Designing a minibinder against a sensor histidine kinase

The target is a sensor histidine kinase from Archangiaceae, or possibly one domain of it: MQLHSHVRANERVLTDLNALVEEQLSLISQSLRSTHPGLEVLFHKDLDPDLGWVKLAPQDFGRALLNLINNSLYAVAEKRKQVGPGFTPEVTVSIRSEGSRVRLLIRDNGTGIPRKLHDKVFSPFFTTKPAGVGTGLGLAICHDIVVRQHRGEIRLDSVEGQYTEFLLVLPRADVKR

The starting binder is: EFSEETRDALEYADQNPDTPAYKEFAKRRQELAEDWEKNGGKLSEENRAFFKRFLKEMRELYLKSR

Here is the predicted structure of the unmutated complex.
């Protein structure tokens, strides 16, 4: 287990990404009652049991995962308020091996994101949340972690009123020198 | 871009929205967003100085909370 000190937390090491995802979901489940009282969410996990090791910075990548999942929770909570008890909030995390890369998908059935805002979601300071809720930097930080730090890709697919889906694609190991 | 120190400060800020510094940031957040977009991915000198002060205050609080 690689628990890096704060000074060294950005080092990429061979990591059990499935275990990291389980850890973040556990943290969110523990806090859900206080952050979203009365909200029941179906969490679906579709993890590749034979994924193997992925070279990543566990503390930083865990933070990116928490940011994405918390956004999904906000979106389903808002839709629950809008639609009421007939709507079942759902969040799905899927991982698949893809040769030298790994695909991680985080999907929710929440409010979705209007098409006109898709190009802005990763911009610093952008948020659709009310004033005083969030810094608007969570997705910008996720982008920095995935793209700059891990040389990966992050993409949005969303339909307003229906779903939001973030796809992360990471190299399993360091890119060739 | 987002140093480890900056990420820690922002995590603390998200967990502690009742601080005076966070409230000042919240009032100005939309201006920062508009400035960033208008200037092609950069903040004006004034807004960058404001954001740096915010991050410094959040980091100081983070270190005291350790």
């Amino acid at each position: 287990m690689q628990l890096h000190s704060h000074v060294r937390a950005n080092e990429r090491v061979l990591t059990d990404l499935n275990a990291l995802v389980e850890e973040q979901l556990s943290l969110i489940s523990q806090s859900l009652r206080s952050t979203h009282p009365g909200l029941e969410v179906l969490f679906h996990k579709d993890l590749d049991p034979d994924l193997g090791w992925v070279k990543l910075a566990p503390q930083d990548f865990g933070r990116a995962l928490l940011n994405l999942i918390n956004n999904s929770l906000y979106a389903v909570a808002e839709k629950r308020k809008q639609v009421g008890p007939g709507f079942t909030p759902e969040v799905t995390v899927s991982i698949r091996s893809e040769g030298s890369r790994v695909r991680l998908l985080i999907r929710d059935n929440g409010t979705g994101i209007p098409r006109k805002l898709h190009d802005k979601v990763f911009s610093p300071f952008f948020t659709t949340k009310p004033a005083g809720v969030g810094t608007g930097l969570g997705l910008a930080i996720c982008h920095d972690i995935v793209v700059r730090q891990h040389r990966g890709e992050i993409r949005l697919d969303s339909v307003e009123g229906q779903y939001t889906e973030f796809l992360l694609v990471l190299p399993r190991a360091d890119v060739k020198r | 871009e987002f140093s480890e120190e900056t990420r820690d400060a922002l995590e603390y800020a998200d967990q502690n929205p009742d601080t005076p510094a966070y409230k000042e940031f919240a009032k100005r957040r939309q201006e920062l967003a508009e400035d960033w977009e208008k200037n092609g991915g950069k903040l004006s000198e004034e807004n960058r100085a404001f954001f740096k002060r915010f991050l410094k205050e959040m980091r100081e609080l983070y270190l005291k909370s350790r």

Every effect reported here rests on a computed assessment of the interface, so structures and outcomes alike are predictions, not measurements.

Do the binder mutations Asp8His, Leu10Tyr and Glu11Lys sacrifice predicted binding strength?

Result: Yes, a great deal, and the starting binder remains the working design. In its first helix, Asp8 and Glu11 form salt bridges with target Arg63, while Leu10 rests against target Leu137 and Ile141. The variant cannot be placed reliably on the target, so lost charge pairing and crowding by tyrosine are only plausible explanations.

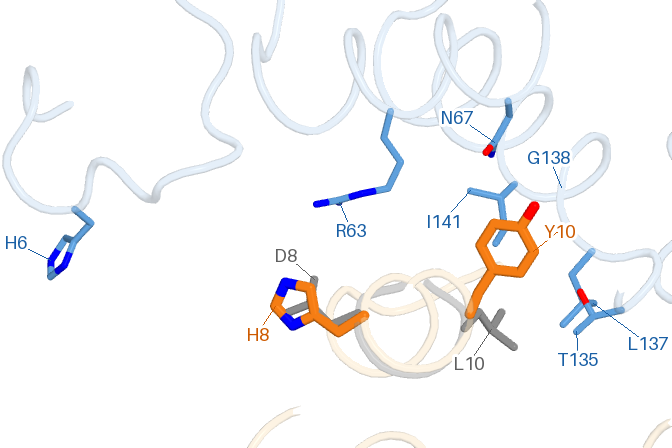
Leu10Tyr and Asp8His near target Arg63, Leu137 and Ile141, with old side chains gray, new ones orange and target residues blue. Only one of the repeated predictions is pictured each time, with dashes for its possible hydrogen bonds; the discussion ignores those that don't recur across predictions.

Do Tyr22Leu, Ala26Val and Leu32Met weaken or strengthen predicted binding?

Result: Neither; it holds steady, and the variant is set aside. In the second helix, position 22 loses its contact with target Gly132 and its hydrogen bond to the target's Gly134 backbone. Binder Val26 and Arg29 respectively take up those interactions, which may compensate. Met32 keeps leucine's contact with target Phe125.

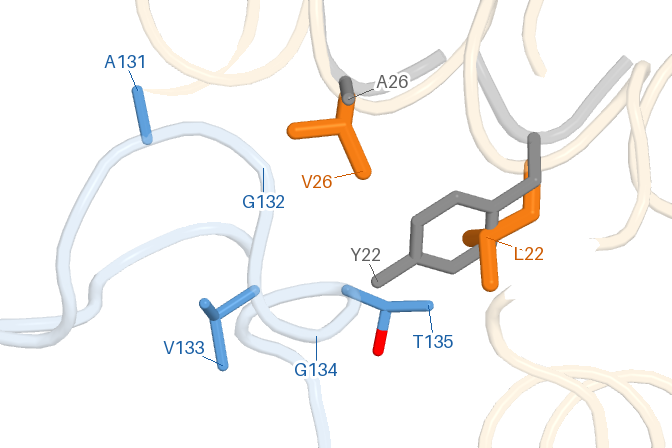
Tyr22Leu and Ala26Val beside target Gly132, Gly134 and Thr135.

Can the variant with Glu11Gly and Tyr62Phe out-bind the working design?

Result: No, it is predicted to tie and is not kept. Gly11 gives up the salt bridge to target Arg63, suggesting that this pairing is dispensable. Position 62, in the third helix, has no lasting contact with the target in either form.

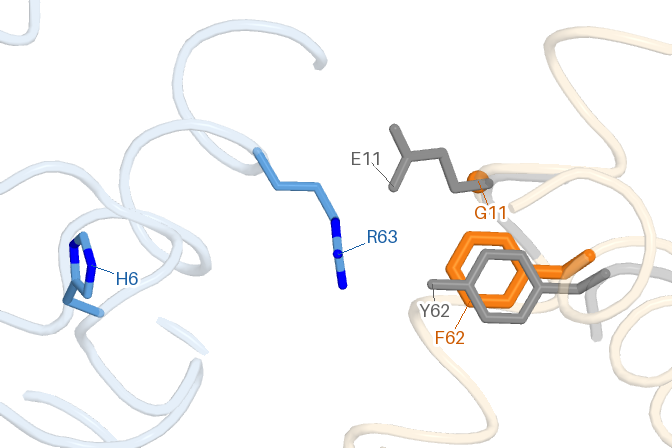
Glu11Gly and Tyr62Phe, shown with target His6 and Arg63.

Do Pro17Lys and Glu37Gln sacrifice binding strength?

Result: No, predicted strength is preserved, and the working design stays as it is. Lys17, in a binder loop, gains a hydrogen bond to the backbone of target Val133, while Gln37 loses the salt bridge to target Lys120. The changes may cancel, or both may matter little.

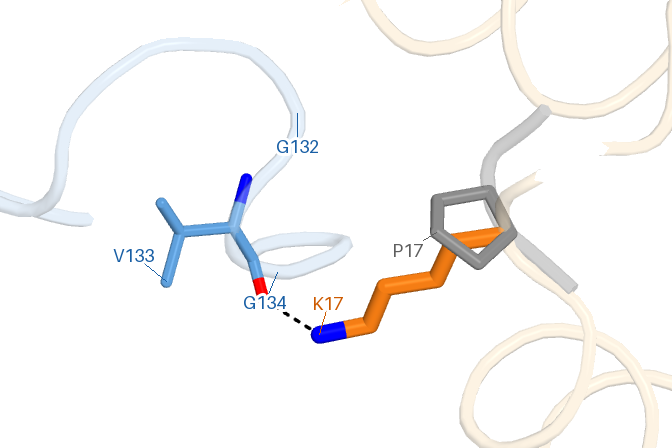
Pro17Lys beside target Gly132, Val133 and Gly134.

Do Arg7Tyr and Ala33Met weaken or strengthen binding?

Result: Neither; modelled binding is steady, so both are left behind. Tyr7 gives up arginine's salt bridges to target Asp60 and Asp144, but hydrogen-bonds to the latter and still lies against target Ile141 and Ile145. Met33 reaches target Phe126 as well as Phe125, perhaps offsetting any loss.

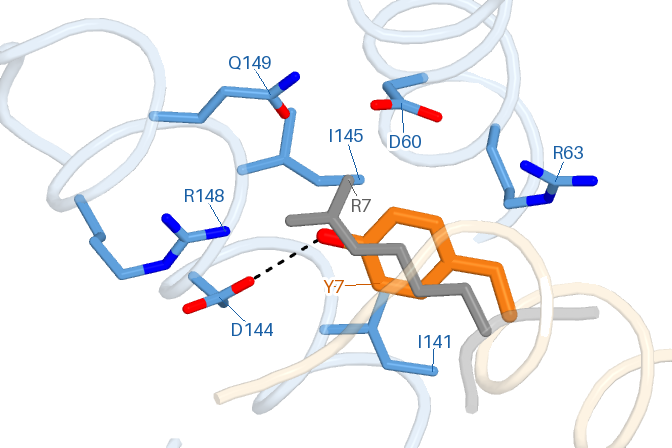
Arg7Tyr among target Asp60, Arg63, Ile141 and Asp144.

Can the Leu32Ile and Phe51Tyr variant out-bind the working design?

Result: No, the prediction is a tie, and nothing is carried forward. Ile32 still touches target Phe125, and Tyr51, in the third helix, still meets target Phe125 and Leu137. These conservative swaps appear to preserve the hydrophobic cluster. New contacts elsewhere, including a salt bridge from binder Glu1 to target Arg148, bring no net gain.

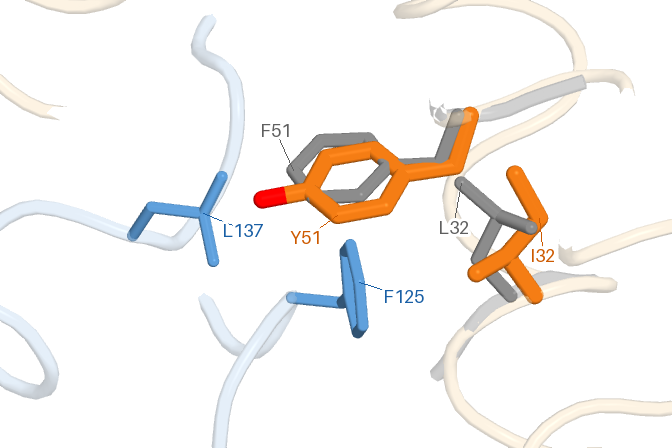
Phe51Tyr and Leu32Ile with target Phe125 and Leu137.

Do Glu1Ala, Ala26Leu and Arg29Leu sacrifice binding strength?

Result: Yes, predicted strength falls, and the variant is dropped. Ala1 meets target Arg148, and both leucines lie against the target loop carrying Thr135. However, hydrogen bonds from binder Arg29 and Tyr22 to the target backbone, at Phe125 and Gly134 respectively, disappear. Nonpolar contact may be a poor substitute where a loop exposes polar backbone groups.

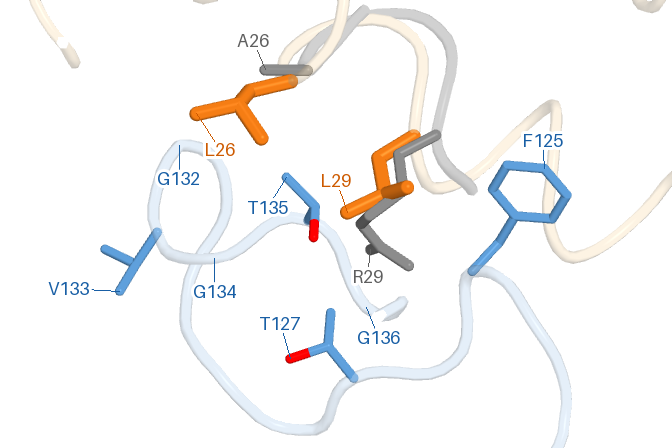
Arg29Leu and Ala26Leu near target Phe125, Gly132 and Thr135.

Do Pro17Thr and Tyr22Phe weaken or strengthen binding?

Result: They strengthen predicted binding, and this variant becomes the working design. Thr17, like proline, only grazes target Gly132. Phe22 lacks the hydroxyl that bonded to target Gly134, but lies against both glycines, whose exposed backbone can suit a flat ring. Binder Asp14 also gains a hydrogen bond to target Thr135. Neither mutation can be credited alone.

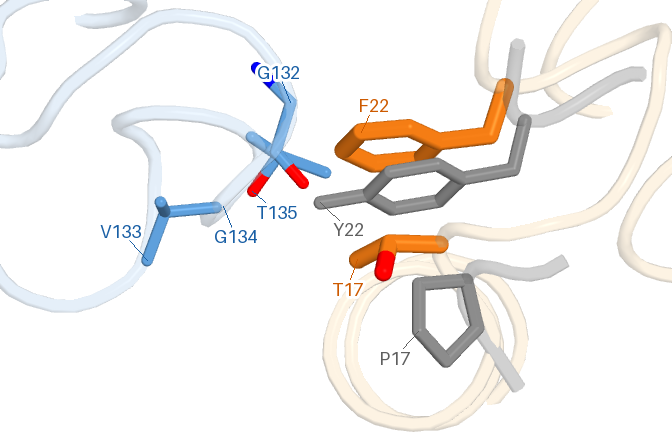
Tyr22Phe and Pro17Thr beside target Gly132, Gly134 and Thr135.

Can the Thr6Asp and Arg29Gln variant out-bind this working design?

Result: No, it is predicted to fall short and is discarded. Position 6 makes no stable target contact before or after. Gln29 bonds to the backbone of target Gly134 and Thr135, abandoning arginine's hold on target Phe125 and Thr127. Arginine's reach may matter, although the new charge at position 6 could also contribute.

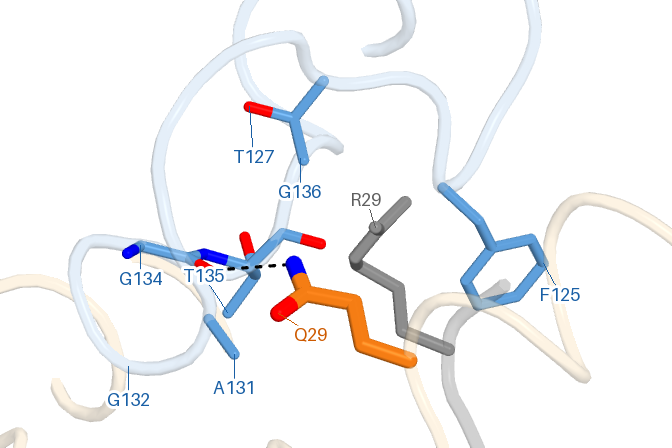
Arg29Gln with target Phe125, Thr127, Gly134 and Thr135.

Do Ala13Glu and Phe22Leu sacrifice binding strength?

Result: Yes, the computed loss is large, and neither is kept. Glu13 adds hydrogen bonds to target Gly134 and Thr135, but binder Asp14 loses its own to that threonine, and Leu22 loses the ring's contact with the target glycines. Since an earlier variant tolerates Leu22, alongside Val26, leucine alone may not explain the drop; Glu13 may be displacing its neighbor.

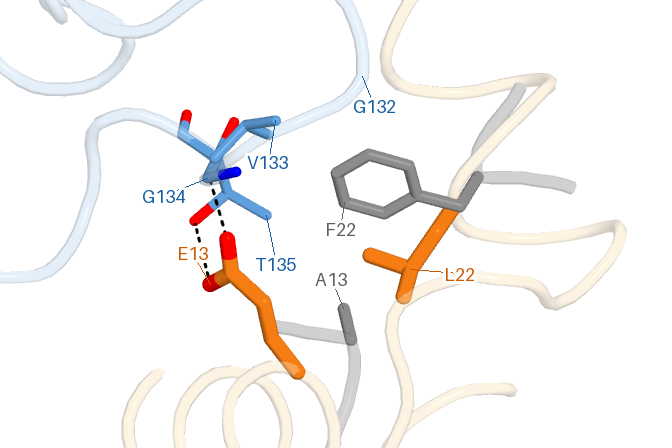
Ala13Glu and Phe22Leu near target Gly132, Gly134 and Thr135.

Do Glu4Asp, Phe51Met and Leu63Met weaken or strengthen binding?

Result: They weaken predicted binding, so the working design stands. Asp4 trades contact with target Ala9 for a place near the similarly charged target Asp60. Met51 still touches target Phe125 but no longer reaches Leu137. Either change could be costly, while binder position 63 makes no consistent target contact.

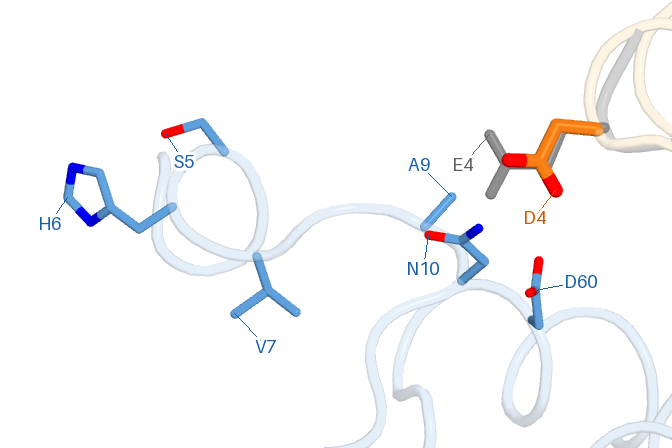
Glu4Asp near target His6, Ala9 and Asp60.

Can the variant with Leu32Ile, Ala33Val and Leu63Thr out-bind the working design?

Result: No, it falls far short in the prediction and is dropped. Binder Leu32 and Ala33 normally sit against target Phe125, but the variant has no dependable bound arrangement to inspect. All three new residues branch at the beta carbon, which can destabilize helices. Ile32 is tolerated earlier, so suspicion falls on the others or the combination.

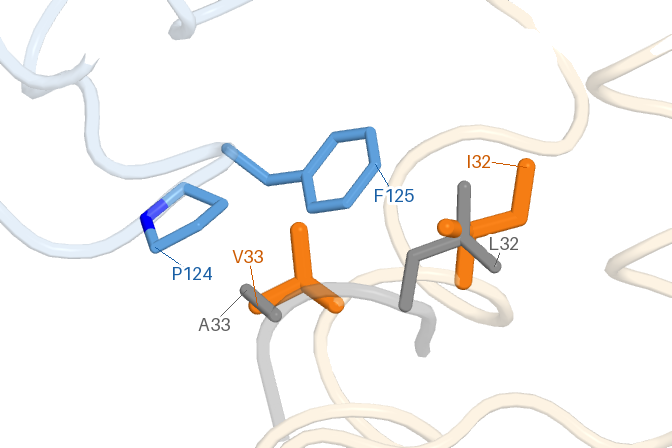
Ala33Val and Leu32Ile beside target Pro124 and Phe125.

Do Glu1Ser, Arg7Lys and Trp36Tyr sacrifice binding strength?

Result: No, predicted strength improves, and all three enter the working design. Ser1 settles against target Arg148, and Tyr36 keeps tryptophan's contact with target Pro124. Lys7 retains the salt bridge to target Asp60, loses the one to Asp144, and no longer sits near the target's positive Arg148. Reduced repulsion may help, though no mutation is tested separately.

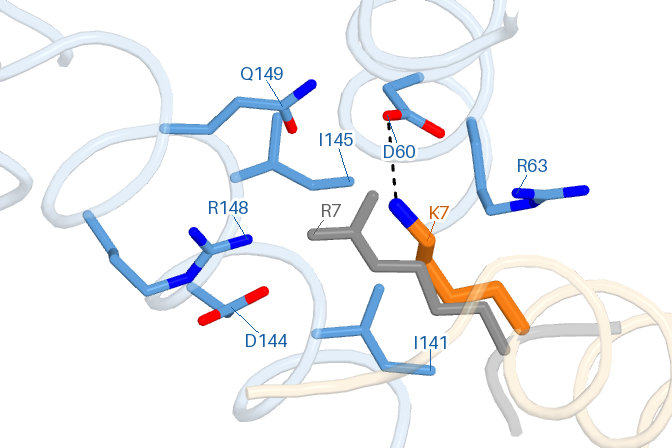
Arg7Lys among target Asp60, Arg63, Asp144 and Arg148.

Do Asp14His, Glu37Trp and Phe51Val weaken or strengthen binding?

Result: They weaken modelled binding sharply and are not adopted. His14 still bonds to target Thr135 but loses aspartate's bond to its backbone, while Trp37 leans on target Lys120. Val51, like Met51 before it, misses target Leu137, again hinting that an aromatic ring best spans target Phe125 and Leu137.

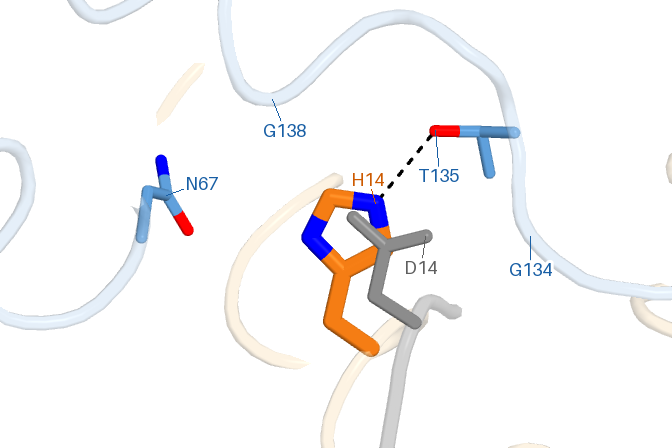
Asp14His near target Asn67, Gly134 and Thr135.

Can the Glu11Gln and Phe25Tyr variant out-bind the working design?

Result: Yes, it is predicted to, and it becomes the working design. Gln11 replaces the salt bridge to target Arg63 with a hydrogen bond and also touches target Leu66. Tyr25 keeps the ring against target Phe125 and Thr135 while adding a hydrogen bond to the latter's backbone. Either mutation, or both, could supply the gain.

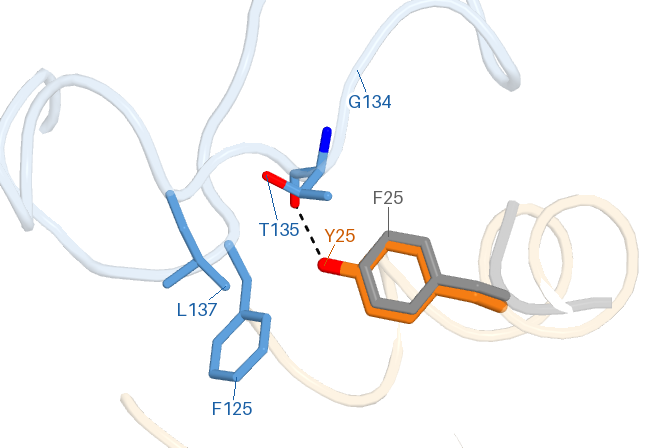
Phe25Tyr with target Phe125, Thr135 and Leu137.

Do Ser3Thr and Ala33Lys sacrifice binding strength?

Result: No, expected strength is preserved, but neither is kept. Position 3 has no persistent target contact either way. Lys33, like Met33 earlier, reaches target Phe126 as well as Phe125 without evident benefit.

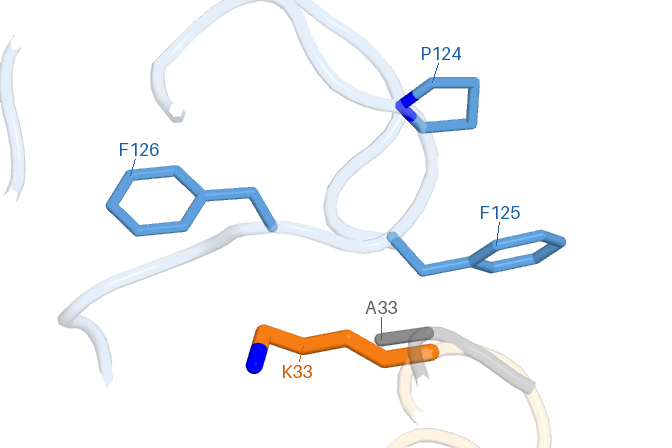
Ala33Lys beside target Pro124, Phe125 and Phe126.

The best design overall carries Glu1Ser, Arg7Lys, Glu11Gln, Pro17Thr, Tyr22Phe, Phe25Tyr and Trp36Tyr. Its interface is confidently modelled, and its predicted binding is far better than that of the starting binder. Its sequence is: SFSEETKDALQYADQNTDTPAFKEYAKRRQELAEDYEKNGGKLSEENRAFFKRFLKEMRELYLKSR

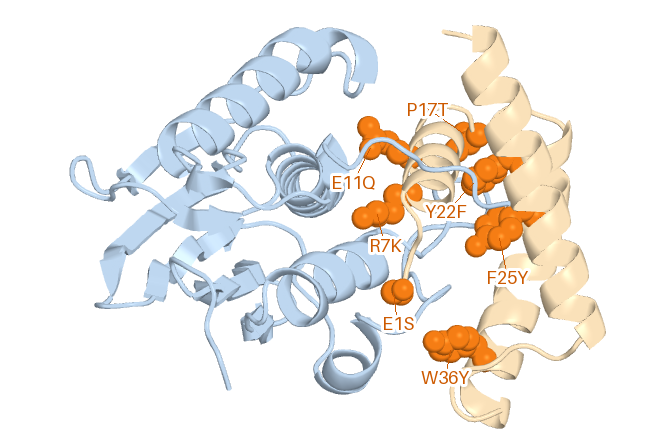
The final complex, with the target pale blue, the binder pale orange and side chains that differ from the start as orange spheres.

For this target, the predictions favor a hydrophobic core edged with hydrogen bonds, though grouped mutations leave each position's role an inference. Binder Tyr25, Leu32, Ala33, Tyr36, Leu43 and Phe51 surround target Phe125, while binder Phe2 and Leu10 cover target Leu137 and Ile141. An aromatic ring at position 51 links these patches. Along the target loop, the favored binder residues are a flat phenylalanine at 22 and backbone-bonding side chains at 14, 25 and 29: aspartate, tyrosine and arginine. Binder Lys7 and Asp8 pair with target Asp60 and Arg63, although position 7 can tolerate tyrosine and position 11 needs no charge.

The predictions disfavor variants that replace Arg29 with a shorter residue, remove the ring at 51, disturb Asp14's hydrogen bonds or bring an acid close to target Asp60. They also argue against loading the helices with beta-branched residues, or removing both acids that face target Arg63 while enlarging binder Leu10.